Q: What stands out at this site is a glutamate on a target helix, because several binder loops reach for it at once. The target is 2-isopropylmalate synthase from Caulobacter, shown as its pyruvate carboxyltransferase domain, and the binder is a nanobody.
Target sequence: VVIFDTTMRDGEQSPGASMSHDEKLELAKILEEMGVDVIEAGFPIASNGDFEAVREIAKIVKNSTIAGLCRAHQVDIDRCAEALKGTQRGRIHVVIATSDLHMKHKLQMEPDAVIDVIARSVTHARNLRDDVEWSAEDATRSDRQFLRRAIETAIKAGATTINLPDTVGYTYPSEYADLFSWMTQNVEGADKVIFSTHCHNDLGLAVANSLAGVQGGARQIECAINGLGERAGNAALEEVVMALKVRGDKLPYETKIDTTHIT
Starting binder sequence: QVQLVESGGGLVQAGGSLRLSCAASGSIFSNGSMGWYRQAPGKQRELVATIIFGTLPIYADSVKGRFTISRDNAKNTVYLQMNSLKPEDTAVYYCRHYQKRYGEVYEYWGQGTQVTVSS
Which residue is that glutamate, and what surrounds it?

A: It is the target's E23. In the starting design, the binder's S33 (CDR1) and T50 (CDR2) hydrogen-bond to it, I52 (CDR2) rests against it, and R96 (CDR3) forms a salt bridge with it. Nearby are the acids D22 and E26, a loop running S14 to S20, and an oily group made of M19, L27, I225 and L228. Numbering simply counts along each chain. Nothing here is measured at the bench: the structures are modelled, and each effect is called from a structure prediction model's own score for the interface.

Q: Take S33->H with K100->R. S33 hydrogen-bonds to the target's E23, and K100, in CDR3, uses its backbone to hydrogen-bond to S18. How does the pair look for predicted binding?

A: Poor; predicted binding deteriorates sharply, and the starting design stays the running best. Neither new side chain is placed with confidence, so contacts can't explain the drop. Histidine's extra bulk in serine's place may be part of it, but the two changes are not separated.

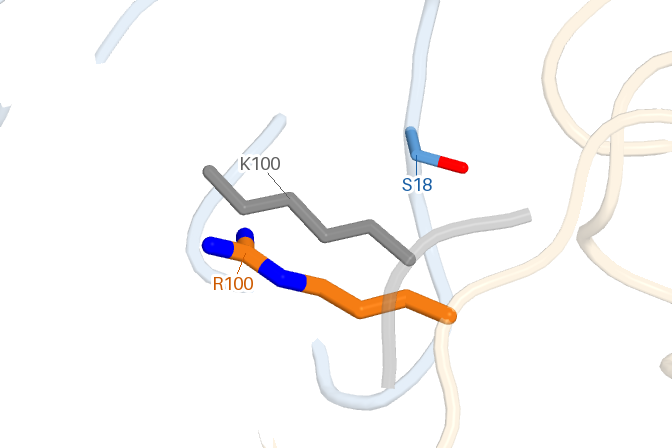
K100->R near the target's S18, laid onto the earlier pose, with the old side chain gray, the new one orange and target residues blue. Here and below, any dashes link polar atoms that lie close in one sampled model; the text follows the consensus of the predictions, so the two can differ.

Q: Next, S33->G with Y98->H. Y98, in CDR3, lies against the target's S18, M19 and S20, while S33 bonds to E23. Does this variant hold on to the target more tightly?

A: Seemingly not; its predicted grip stays similar, and the running best is unchanged. H98 hydrogen-bonds to S18 and E23 and touches M19, and the binder's L47 reaches D22. But G33 has only slight contact with S18 and E23, R96 loses its salt bridge with E23, and K100 loses its backbone bond to S18. Gains and losses may roughly cancel.

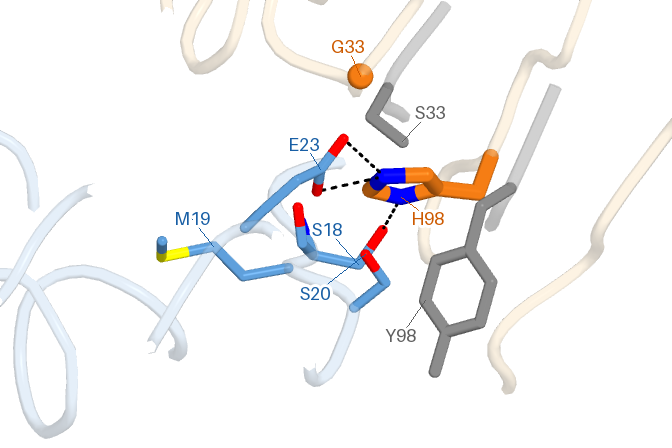
Y98->H and S33->G beside the target's S18, M19, S20 and E23.

Q: Now Y98->R alone, at that same CDR3 position facing S18, M19 and S20. If the binder carried it, would its predicted binding get stronger?

A: Yes, it is predicted to get stronger, and this design becomes the running best. R98 keeps all three of tyrosine's contacts and adds a hydrogen bond to S18. Elsewhere, Y37 bonds to S20, L47 meets D22 and I52 reaches L27, while K100's backbone bond to S18 is lost. A likely reason is that arginine is long and polar enough to bond while still covering the loop.

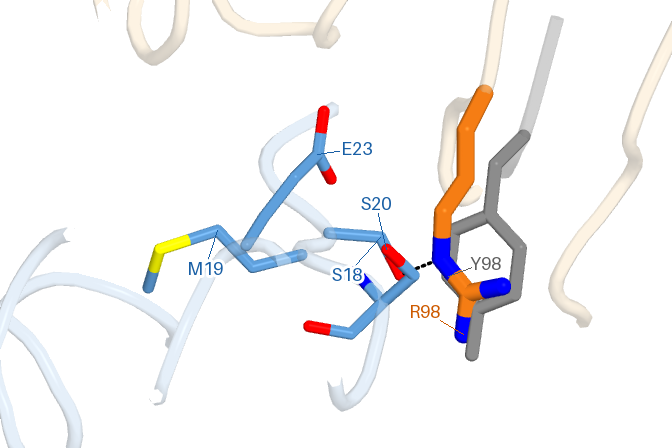
Y98->R beside the target's S18, M19, S20 and E23.

Q: With R98 now in place, bonded to S18 and lying along M19 and S20, how does R98->N look for predicted binding?

A: Poor; predicted binding weakens, so R98 stays in the running best. N98 only grazes S18, M19 and S20, and the hydrogen bond is gone. Asparagine is probably too short to do arginine's work here.

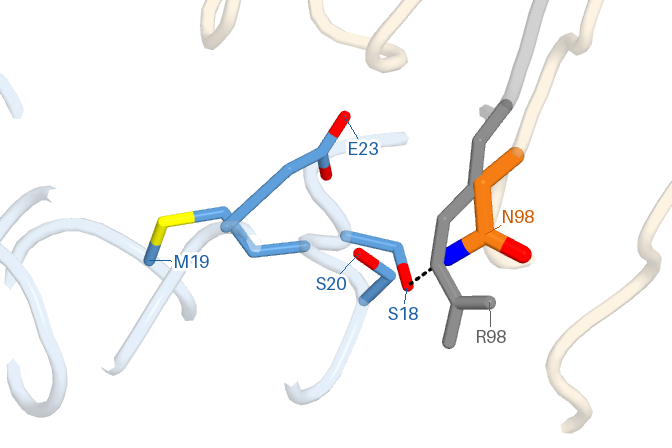
R98->N beside the target's S18, M19, S20 and E23.

Q: Move to CDR2. I52 sits against the target's M19, E23 and L27, two oily residues and an acid. Does the I52->K variant hold on more tightly?

A: Seemingly not; its predicted grip loosens greatly, and the running best keeps I52. The model gives K52 no reliable position, so its contacts are unknown. The likely trouble is a charged side chain where M19 and L27 favor an oily one, with E23's opposite charge not making up for it.

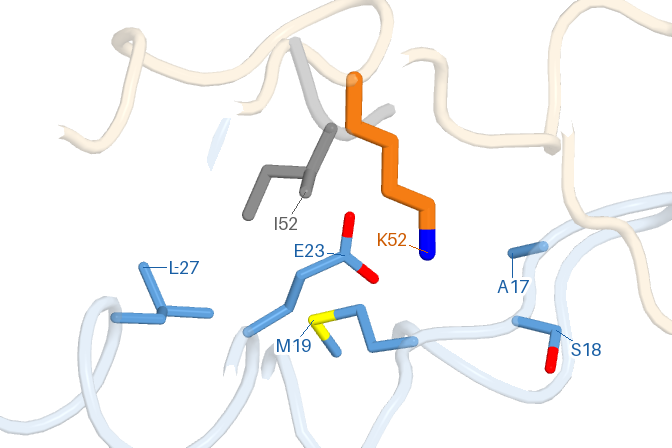
I52->K, laid onto the earlier pose, near the target's A17, S18, M19, E23 and L27.

Q: Another CDR2 design pairs F53->M with Y59->F. F53 covers the target's T7, A17, M19 and L228; Y59 has only light contact with E26. Would predicted binding get stronger?

A: Yes, it is expected to get stronger, and both changes enter the running best. M53 keeps A17, M19 and L228 and trades T7 for G11, while F59 meets E26 as lightly as before. Methionine is oily and flexible, which may suit this patch, though the pair is not separated here.

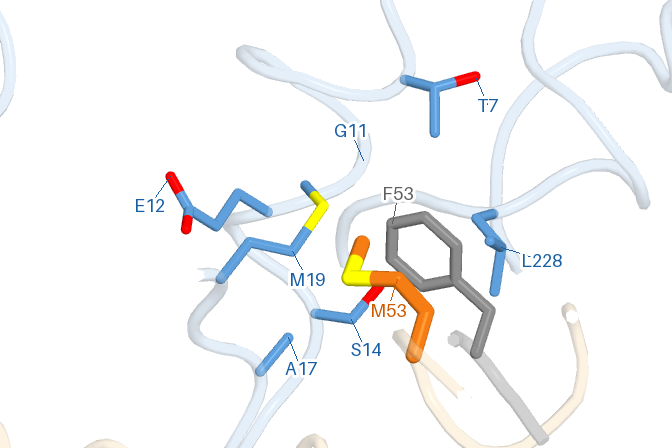
F53->M among the target's T7, G11, A17, M19 and L228.

Q: What about F29->S with F59->Y, which puts the original tyrosine back? F29, in CDR1, leans on the target's G16, and F59 lightly meets E26. How does that look for predicted binding?

A: Unremarkable, with predicted binding unchanged, so the running best keeps F29 and F59. S29 only skims P15 and G16, and Y59 touches E26 no more than F59 did. K100 now rests on G16, which may offset the lost phenylalanine contact.

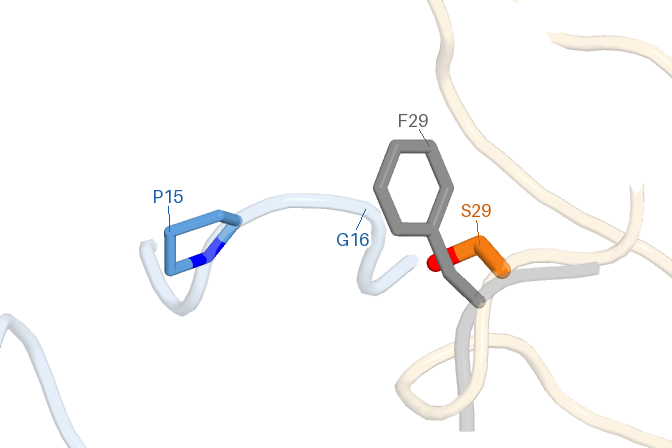
F29->S near the target's P15 and G16.

Q: L56, also in CDR2, lies against the target's I225. Does the L56->N variant hold on to the target more tightly?

A: Seemingly not; its predicted grip loosens greatly, and L56 stays in the running best. Yet N56 still touches I225 and gains a hydrogen bond to N226, I58 reaches I30 and K100 meets G16; only N31's contact with A17 disappears. The contacts don't account for so large a drop. One possibility is that polar asparagine is a poor partner for oily I225.

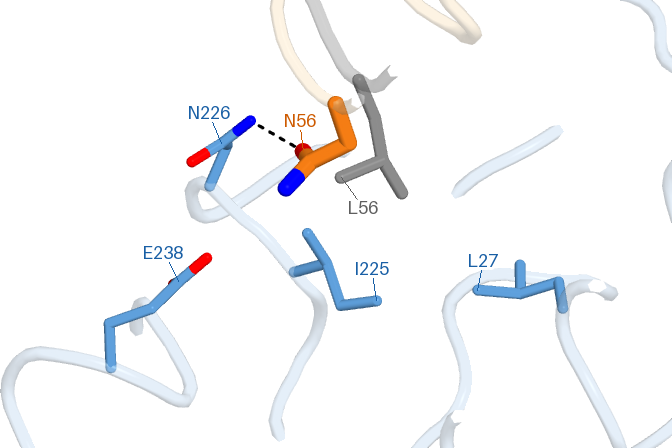
L56->N near the target's I225 and N226.

Q: Consider I52->P with R96->T. I52 covers M19, E23 and L27, and R96, in CDR3, holds a salt bridge with E23. If the binder carried both, would its predicted binding get stronger?

A: No, it is predicted to weaken instead, and the running best stands. P52 keeps M19 and E23 but loses L27, and T96 has no steady contact with the target. N31 also loses A17, while K100 gains G16. Uncharged threonine cannot replace the salt bridge, a plausible cost, though proline's share is unknown.

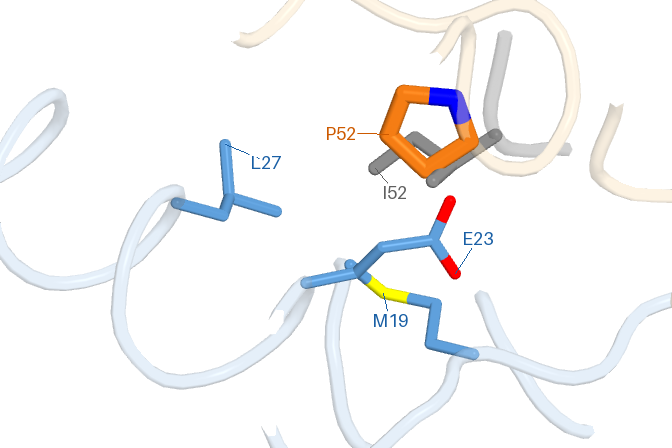
I52->P near the target's M19, E23 and L27.

Q: How does G32->Q with T50->H look for predicted binding? G32, in CDR1, just brushes the target's G16; T50, in CDR2, touches E23 and hydrogen-bonds to it.

A: Poor; predicted binding deteriorates sharply, and the running best keeps both residues. Neither new side chain settles into a trustworthy position, so the contacts explain nothing. Both are larger than what they replace, and crowding is a reasonable guess, with no way to say which matters more.

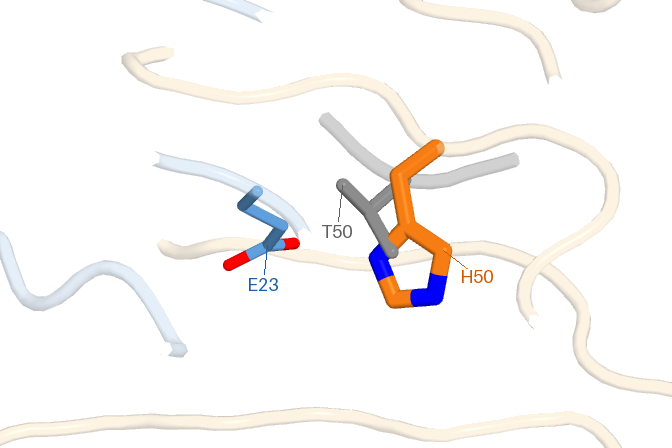
T50->H near the target's E23.

Q: T55, in CDR2, hydrogen-bonds to the target's N226. Does the T55->I variant hold on more tightly?

A: Seemingly not; its predicted grip loosens, so T55 remains in the running best. I55 still touches N226, but its oily side chain cannot make the hydrogen bond, which is the likely cost. I58 gains I30, and N31 loses A17.

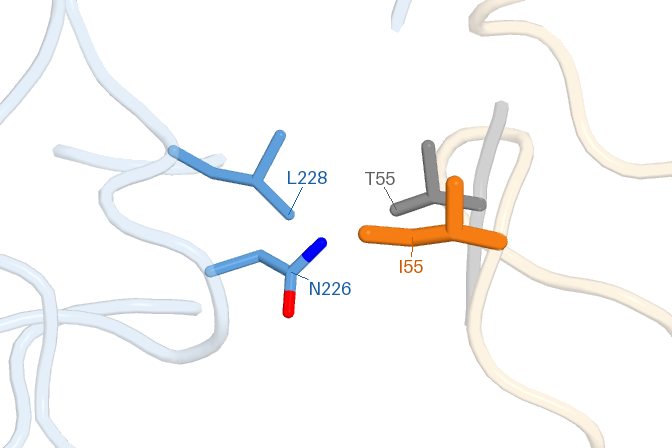
T55->I near the target's N226 and L228.

Q: Back to R98, which bonds to S18 and covers M19 and S20. R98->K keeps the positive charge. Would predicted binding get stronger?

A: No, it is predicted to weaken, and by a wide margin; R98 stays in the running best. K98 touches only S18, without the hydrogen bond, and N31 loses A17. Positive charge alone therefore seems not to be enough at this position.

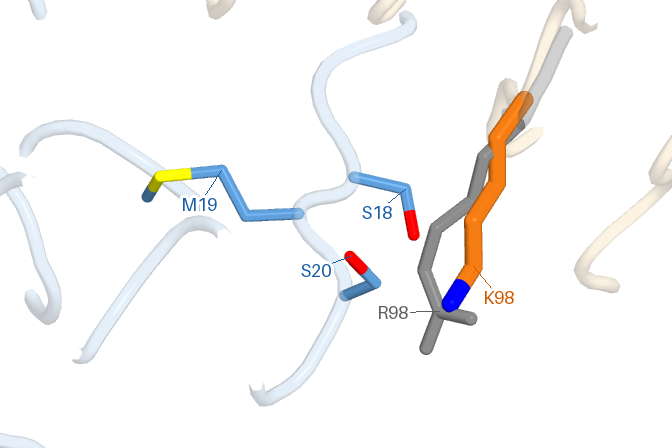
R98->K beside the target's S18, M19 and S20.

Q: I58, in CDR2, lies against the target's E26 and L27. With acids close by, how does I58->K look for predicted binding?

A: Poor; predicted binding drops sharply, and the running best keeps I58. K58 has no dependable position, so its contacts can't be read. Losing an oily side chain beside L27 probably costs more than a charge near E26 returns.

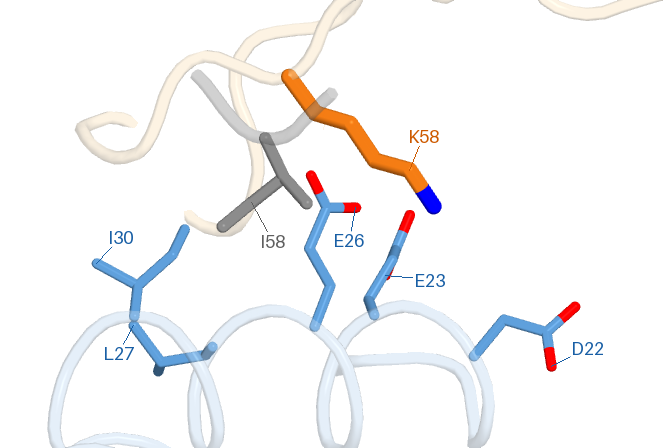
I58->K near the target's D22, E23, E26, L27 and I30.

Q: Now two CDR1 changes, N31->D with S33->T. N31's side chain hydrogen-bonds to the backbone of the target's P15 and touches A17; S33 bonds to E23. Does this variant hold on more tightly?

A: Seemingly not; its predicted grip loosens, and the running best is unchanged. D31 bonds to S14 and to G16's backbone, and T33 turns to S18's backbone, leaving E23. T55 still touches N226, and I58 gains E23 and I30. Losing the S33 bond to E23 may matter, although S33->G beside Y98->H also gave it up at no predicted cost.

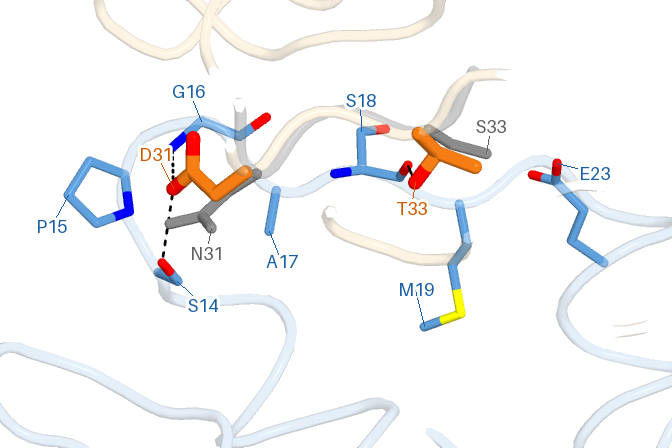
N31->D and S33->T near the target's S14, P15, G16, A17, S18 and E23.

Q: Which design is the overall best, then?

A: The one carrying Y98->R, F53->M and Y59->F. It is predicted to bind far better than the starting design, with moderate confidence in its modelled interface.
Final binder sequence: QVQLVESGGGLVQAGGSLRLSCAASGSIFSNGSMGWYRQAPGKQRELVATIIMGTLPIFADSVKGRFTISRDNAKNTVYLQMNSLKPEDTAVYYCRHRQKRYGEVYEYWGQGTQVTVSS

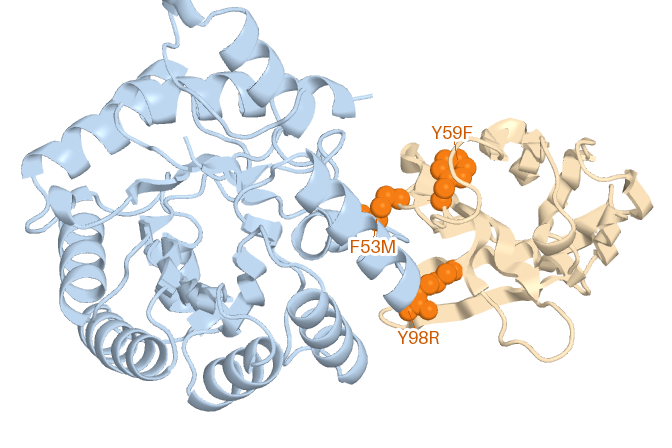
The whole final complex, target pale blue and binder pale orange, with side chains that differ from the start as orange spheres.

Q: What does this target want from a binder?

A: The predictions favor arginine at 98, long enough to cover S18, M19 and S20 and able to bond to S18; asparagine and lysine both fall short. They favor oily side chains in CDR2: isoleucine at 52 and 58, near L27, and leucine at 56, against I225. Lysine at 52 or 58 is best avoided. Methionine at 53 looks good against A17, M19 and L228, though it arrives together with Y59->F. Threonine at 55 is worth keeping for its bond to N226.

Around E23, the predictions favor keeping R96 for its salt bridge and small, polar S33 and T50 for their hydrogen bonds, but those positions are only tested alongside other changes, so the advice is tentative. Positions 29 and 59 look more forgiving. Above all, a nearby acid is not a reason to add lysine where the surface also needs an oily partner.